# Mutants of an antibody Fv against holo-[acyl-carrier-protein] synthase

The target was holo-[acyl-carrier-protein] synthase from Candidatus Calescamantes bacterium.

Target sequence: MMVKGVGIDIIRISRVEKVYSTHGERFLKRVFSDEEIRYILRSEAKFLERVASTFSAKEAVFKTIGMKRPIIFREIEIIRKPFPSVRIYGHTKDEALRKGIHQIFVSISHDGDLCITIAIAVG

Starting Fv, numbered sequentially along each chain: VH: QVQLQHSGGGLEQPGGSLRISCAASGFTPDTLGFSWVRQAPGKGLQWVSTILTVLGLTHYADSVRGRFTVSRDTSKNMVYLQMNSLRVEDTALYYCVKRELGSDFWGQGTLVTVSS VL: DIQMTQSPATLSVSPGETVTLSCRASQSIDSILAWYRHKAGQAPMILVSGATRLASGAPARFSGSGYGTEFTLTITSLQSEDFAVYYCLQYSVRPLTFGQGTKVEVK

All structures and binding changes reported here were computational predictions, not experimental observations.

## 1. VH D30Y, T31R, L55R and L57D

In CDR-H1, Asp30 contacted target Tyr20 and Ser21, and the Thr31 backbone hydrogen-bonded to Tyr20. In CDR-H2, Leu55 lay against target Asp34, Ile37 and Arg38, and Leu57 against Leu41. In silico, the mutant's affinity declined sharply relative to the parent sequence. No reliable pose emerged, but placing charges beside target Ile37 and Leu41 may have been costly.

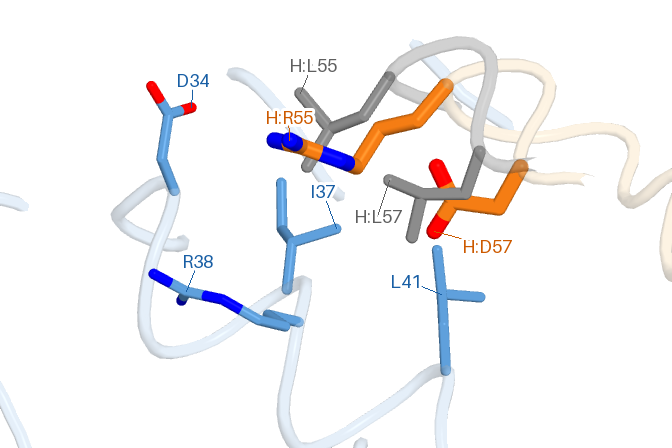
VH L55R and L57D (old side chains gray, new orange) are shown with target Asp34, Ile37, Arg38 and Leu41 (blue). The close-ups each come from a single predicted structure, whose polar contacts are dashed; the text counts only contacts that most of the models share.

## 2. VH L57W and VL R53K

VH Leu57 rested on target Leu41, while VL Arg53 in CDR-L2 grazed target Glu17. With these mutations, predicted binding suffered. The mutant could not be placed confidently, leaving the cause open, although tryptophan may have been too bulky.

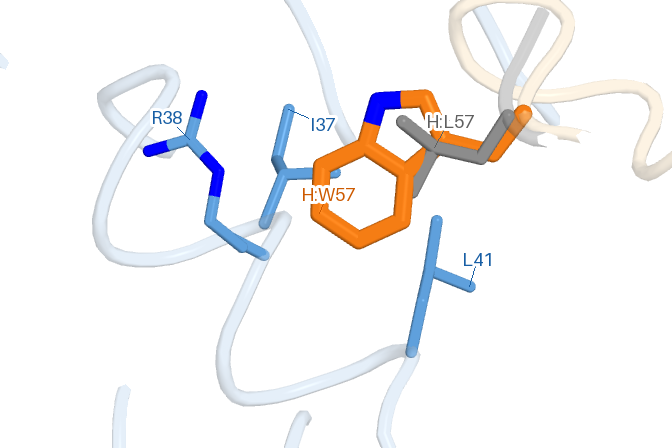
VH L57W is shown with target Ile37, Arg38 and Leu41.

## 3. VH P29K, D30N, V54I and L101I

Pro29 contacted target Thr22, and Asp30 contacted Tyr20 and Ser21. Val54 met target Glu25, Leu28, Ile37 and Leu41, while Leu101 in CDR-H3 met Tyr20, Phe47 and Leu48. Predicted binding went up, and this mutant became the parent sequence.

VH Lys29 hydrogen-bonded to the target Thr22 backbone, and VH Asn30 to target Ser21. VH Ile54 additionally reached target Lys29, VH Ile101 kept its predecessor's partners, and VL Arg94 gained a salt bridge with target Glu44. Added hydrogen bonding and fuller packing may both have contributed.

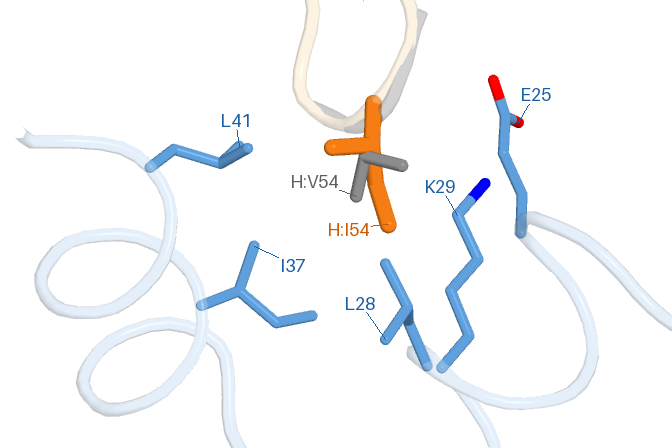
VH V54I is shown with target Glu25, Leu28, Lys29, Ile37 and Leu41.

## 4. VH L52R and VL S92Q

VH Leu52 in CDR-H2 lay against target Leu41 and Glu44, and VL Ser92 in CDR-L3 brushed target Ser43. When these mutations were introduced, the computed verdict was weaker binding.

VH Arg52 formed a salt bridge with target Glu44 but left Leu41, and VL Gln92 made no stable contact. VL Arg94 lost its bonds to target Glu44 and Arg42, and VH Thr53 its hydrogen bond to Glu25. The new ion pair apparently displaced an existing one at the expense of hydrophobic packing.

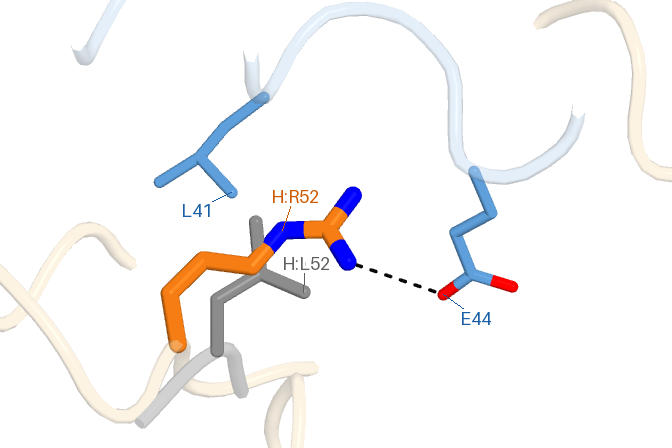
VH L52R is shown with target Leu41 and Glu44.

## 5. VH F27G, L32V and R99K with VL Y91L

VH Phe27 had no stable target contact, VH Leu32 touched target Phe47, VH Arg99 formed a salt bridge with Glu44, and VL Tyr91 touched Ala45. Modelled affinity fell far below that of the parent sequence. No dependable pose was found. The smaller side chains may have shortened the binder's reach, and glycine may have loosened CDR-H1.

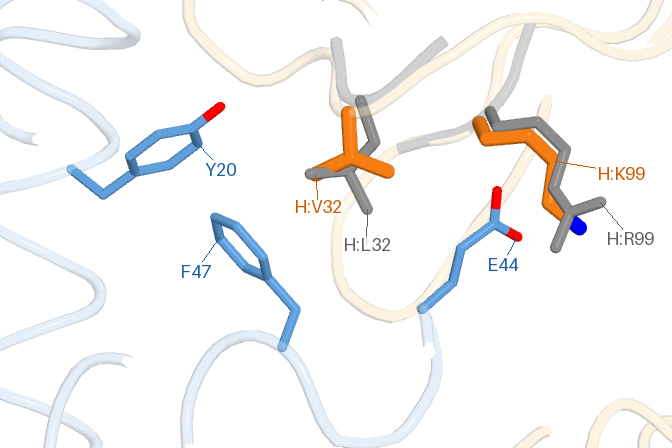
VH L32V and R99K are shown with target Tyr20, Glu44 and Phe47.

## 6. VH L32I and T53Y

Leu32 contacted target Phe47, and Thr53 hydrogen-bonded to target Glu25. For this pair, predicted binding worsened. Ile32 only skimmed target Glu44 and Phe47, Tyr53 lost the hydrogen bond, and the VL Arg94 salt bridge disappeared. Neither new shape seemed suited to preserving the original contact.

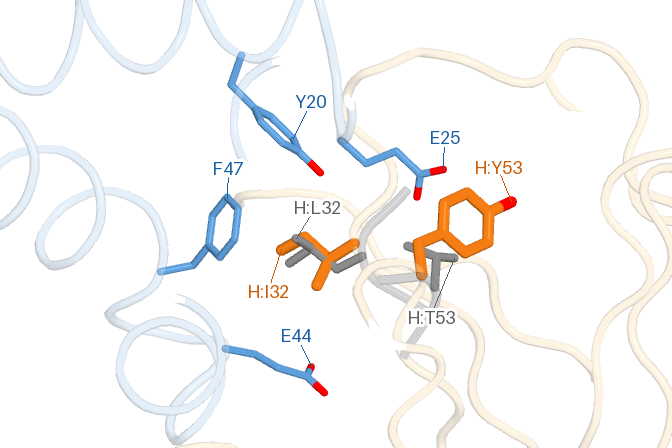
VH L32I and T53Y are shown with target Tyr20, Glu25, Glu44 and Phe47.

## 7. VH T31N and L32N

Thr31 lightly touched target Tyr20, and Leu32 rested on target Phe47. Computed binding went down steeply. The pose was uncertain, but a short polar amide was probably a poor partner for the target's phenyl ring.

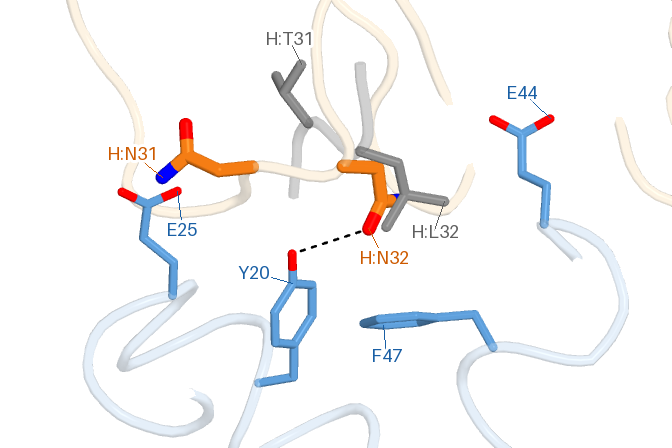
VH T31N and L32N are shown with target Tyr20, Glu25, Glu44 and Phe47.

## 8. VH L32Y and VL D30S

VH Leu32 lay against target Phe47, whereas VL Asp30 in CDR-L1 had no persistent contact. The predicted verdict was an improvement, and both mutations were carried forward.

VH Tyr32 packed against target Leu41, Ser43, Glu44 and Phe47 and hydrogen-bonded to the backbone of Leu41 and Glu44. VH Ile54 and Leu57 gave up target Leu41, and VL Ser30 made no lasting contact. A ring tipped with a hydroxyl plausibly suited this junction of hydrophobic side chains and exposed backbone, although it was not tested alone.

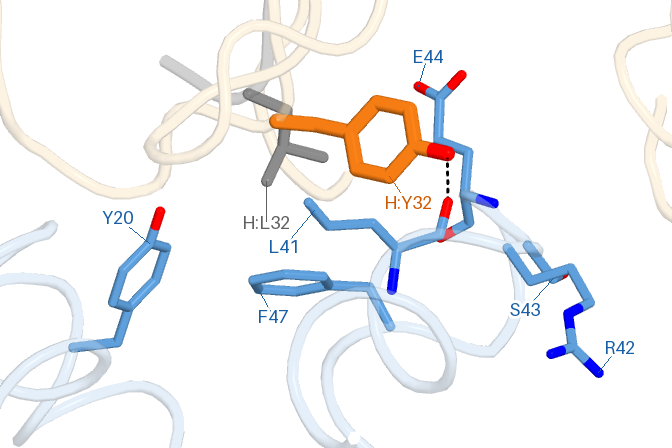
VH L32Y is shown with target Tyr20, Leu41, Arg42, Ser43, Glu44 and Phe47.

## 9. VH T31V and VL V93F

The VH Thr31 backbone hydrogen-bonded to target Tyr20, while VL Val93 had no regular partner. In silico, affinity improved over the parent sequence, which this mutant replaced.

VH Val31 kept the hydrogen bond and added packing on target Glu25. VH Thr28 also engaged Glu25 through packing and a backbone-to-backbone hydrogen bond. VL Phe93 made no stable contact. Exchanging a hydroxyl for a methyl may have helped CDR-H1 settle against the target.

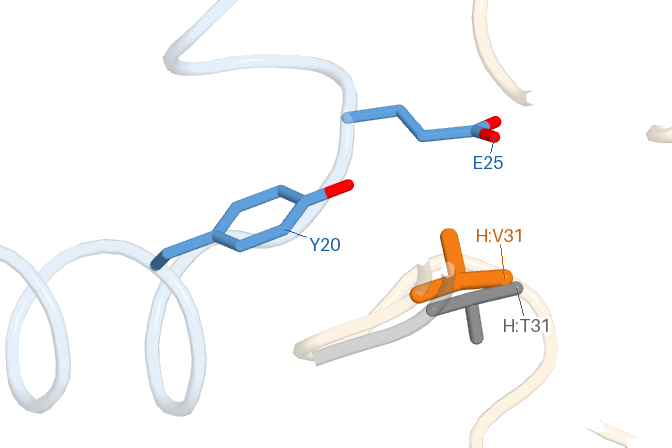
VH T31V is shown with target Tyr20 and Glu25.

## 10. VH L57F and R99P

Leu57 grazed target Arg38, and Arg99 paired with target Glu44. With these changes, predicted binding suffered badly, and no credible pose was obtained. Proline could not form the salt bridge and may have distorted CDR-H3, though the larger residue at 57 could also have contributed.

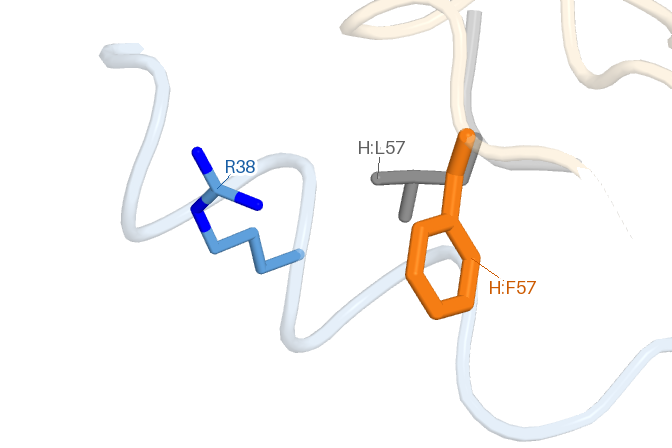
VH L57F is shown with target Arg38, with the mutant overlaid on the parent pose.

## 11. VH K29R, N30W, Y32F and L55M

Lys29 contacted target Ser21 and Gly24, and Asn30 contacted Ser21. Tyr32 held the target's Leu41–Phe47 segment, and Leu55 met Asp34, Ile37 and Arg38. Modelled binding dropped greatly.

Phe32 retained most packing but, lacking a hydroxyl, lost the hydrogen bonds to the target backbone. Arg29 and Trp30 shifted toward target Tyr20, Met55 kept the same partners, and VH Thr28 and Val31 left target Glu25. CDR-H1 appeared to have lost several supports together.

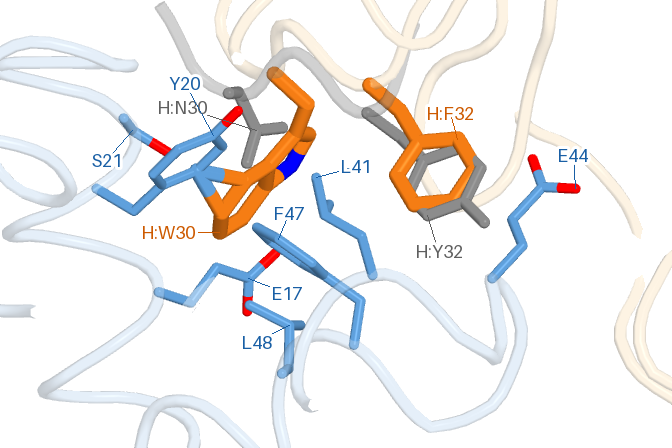
VH Y32F and N30W are shown with target Glu17, Tyr20, Ser21, Leu41, Glu44, Phe47 and Leu48.

## 12. VH V31T and Y32L

Val31 contacted target Tyr20 and Glu25, and Tyr32 bonded to the backbone of target Leu41 and Glu44. When both reverted to their starting residues, the computed verdict was severe impairment.

Leu32 touched only target Tyr20 and Phe47. Thr31 kept its backbone hydrogen bond, but target Glu25 lost its contacts with VH Thr28, residue 31 and framework Arg72. This supported a joint role for Val31 and Tyr32 without separating them.

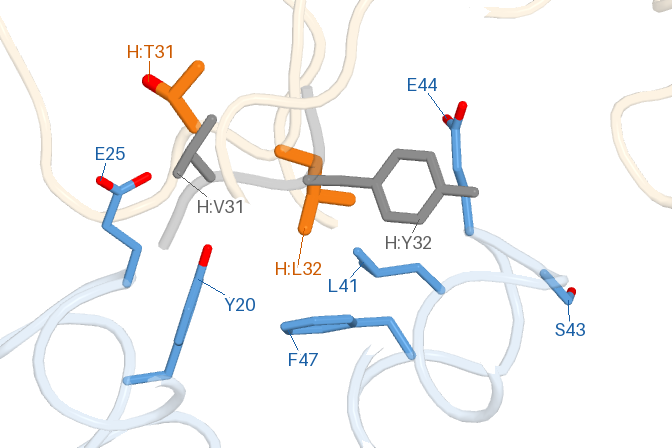
VH V31T and Y32L are shown with target Tyr20, Glu25, Leu41, Ser43, Glu44 and Phe47.

## 13. VH L57I and VL Y91K

VH Leu57 brushed target Arg38, and VL Tyr91 in CDR-L3 lay against target Glu44. Predicted affinity rose, and the mutant became the parent sequence.

VL Lys91 formed a salt bridge with target Glu44, while VH Ile57 only grazed Leu41. Charge complementarity was the likelier explanation. Unlike the mutant with VH Arg52, this one added a charge while retaining Leu52.

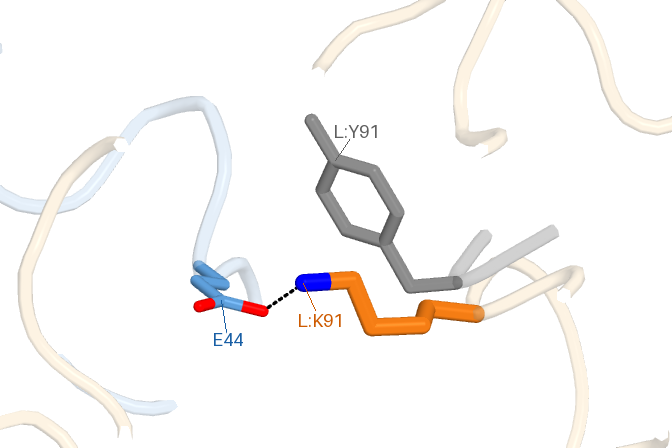
VL Y91K is shown with target Glu44.

## 14. VH E100N and VL I32F

VH Glu100 in CDR-H3 lightly touched target Glu44, and VL Ile32 in CDR-L1 contacted target Ala45. Here, predicted binding suffered heavily.

Both replacements kept those contacts, but VH Val31 and Arg72 lost target Glu25, and VH Leu55 lost Asp34. These distant losses suggested a shifted binding geometry.

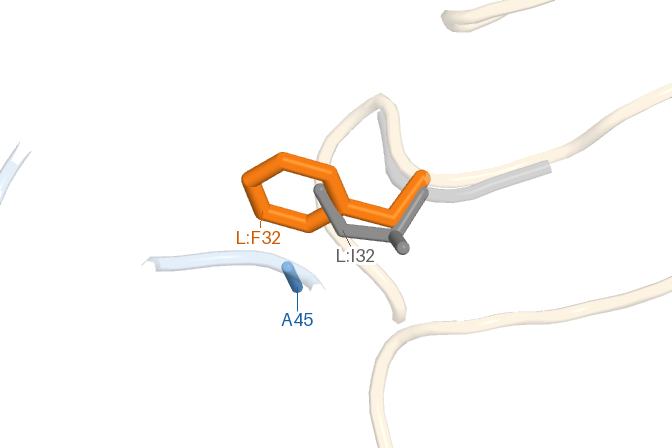
VL I32F is shown with target Ala45, with the parent binder overlaid on the mutant pose.

## 15. VL I32F and T52S

Ile32 rested on target Ala45, and Thr52 in CDR-L2 had no stable contact. Computed binding went down markedly. Phe32 still touched Ala45 and Ser52 gained no partner, so the contacts did not explain the decline. Its recurrence with I32F suggested that the ring was poorly tolerated.

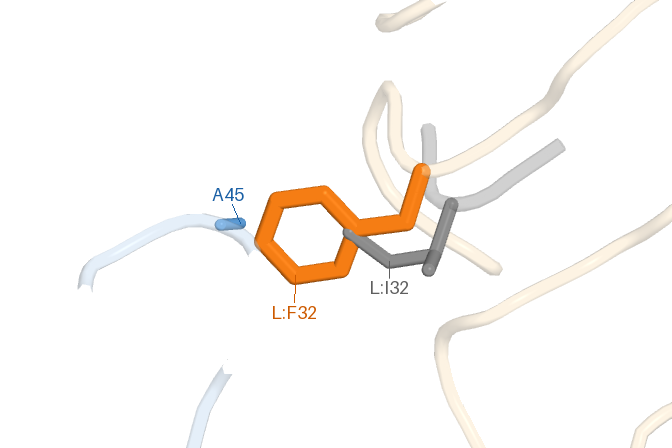
VL I32F is shown with target Ala45.

## 16. VH Y32A, I57P, R99K and I101E

Tyr32 held the target's Leu41–Phe47 segment, and Ile57 grazed Leu41. Arg99 paired with target Glu44, and Ile101 contacted Phe47 and Leu48. The predicted verdict was a large loss of binding. No trustworthy pose resulted, but removing the tyrosine ring and putting a carboxylate against hydrophobic residues were plausible causes.

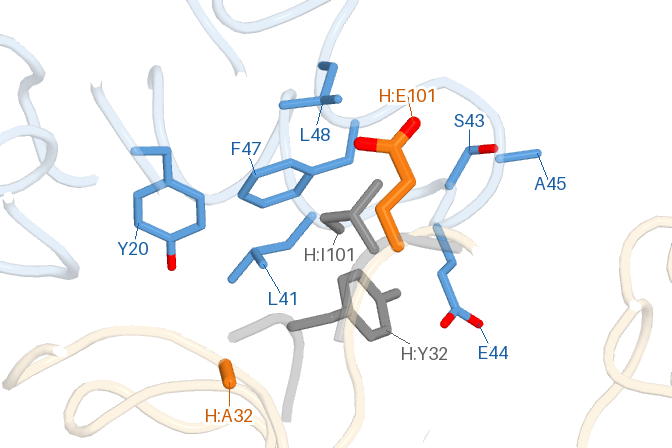
VH Y32A and I101E are shown with target Tyr20, Leu41, Ser43, Glu44, Ala45, Phe47 and Leu48, with the mutant overlaid on the parent pose.

## Final design and target preferences

Mutant 13 was the best overall, with a confidently modelled interface and far better predicted binding than the starting Fv. It carried VH P29K, D30N, T31V, L32Y, V54I, L57I and L101I, and VL D30S, Y91K and V93F.

Final sequence: VH: QVQLQHSGGGLEQPGGSLRISCAASGFTKNVYGFSWVRQAPGKGLQWVSTILTILGITHYADSVRGRFTVSRDTSKNMVYLQMNSLRVEDTALYYCVKREIGSDFWGQGTLVTVSS VL: DIQMTQSPATLSVSPGETVTLSCRASQSISSILAWYRHKAGQAPMILVSGATRLASGAPARFSGSGYGTEFTLTITSLQSEDFAVYYCLQKSFRPLTFGQGTKVEVK

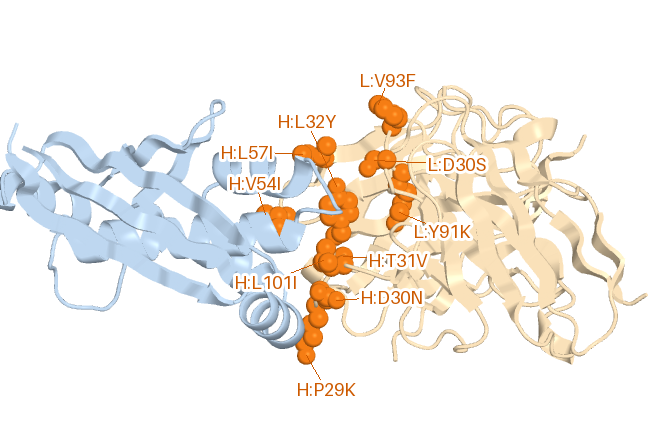
The final complex is shown with the target pale blue, the binder pale orange and side chains differing from the start as orange spheres.

The predictions favored tyrosine at VH 32, packing between target Leu41 and Phe47 while hydrogen-bonding to the backbone. They favored aliphatic residues at VH 52, 54, 55 and 101 over the patch formed by target Leu28, Ile37, Leu41, Phe47 and Leu48, and isoleucine at VL 32 against Ala45. Target Glu44 was best matched by VH Arg99 and VL Lys91, and Glu25 by VH Thr28, Val31, Thr53 and Arg72. VH Lys29 and Asn30 covered target Ser21.

The predictions disfavored mutants with charges on the hydrophobic patch, aromatic residues at VH 57 or VL 32, or any replacement tried for VH Tyr32 or Arg99. Because every mutant combined mutations, these single-position preferences remained inferences.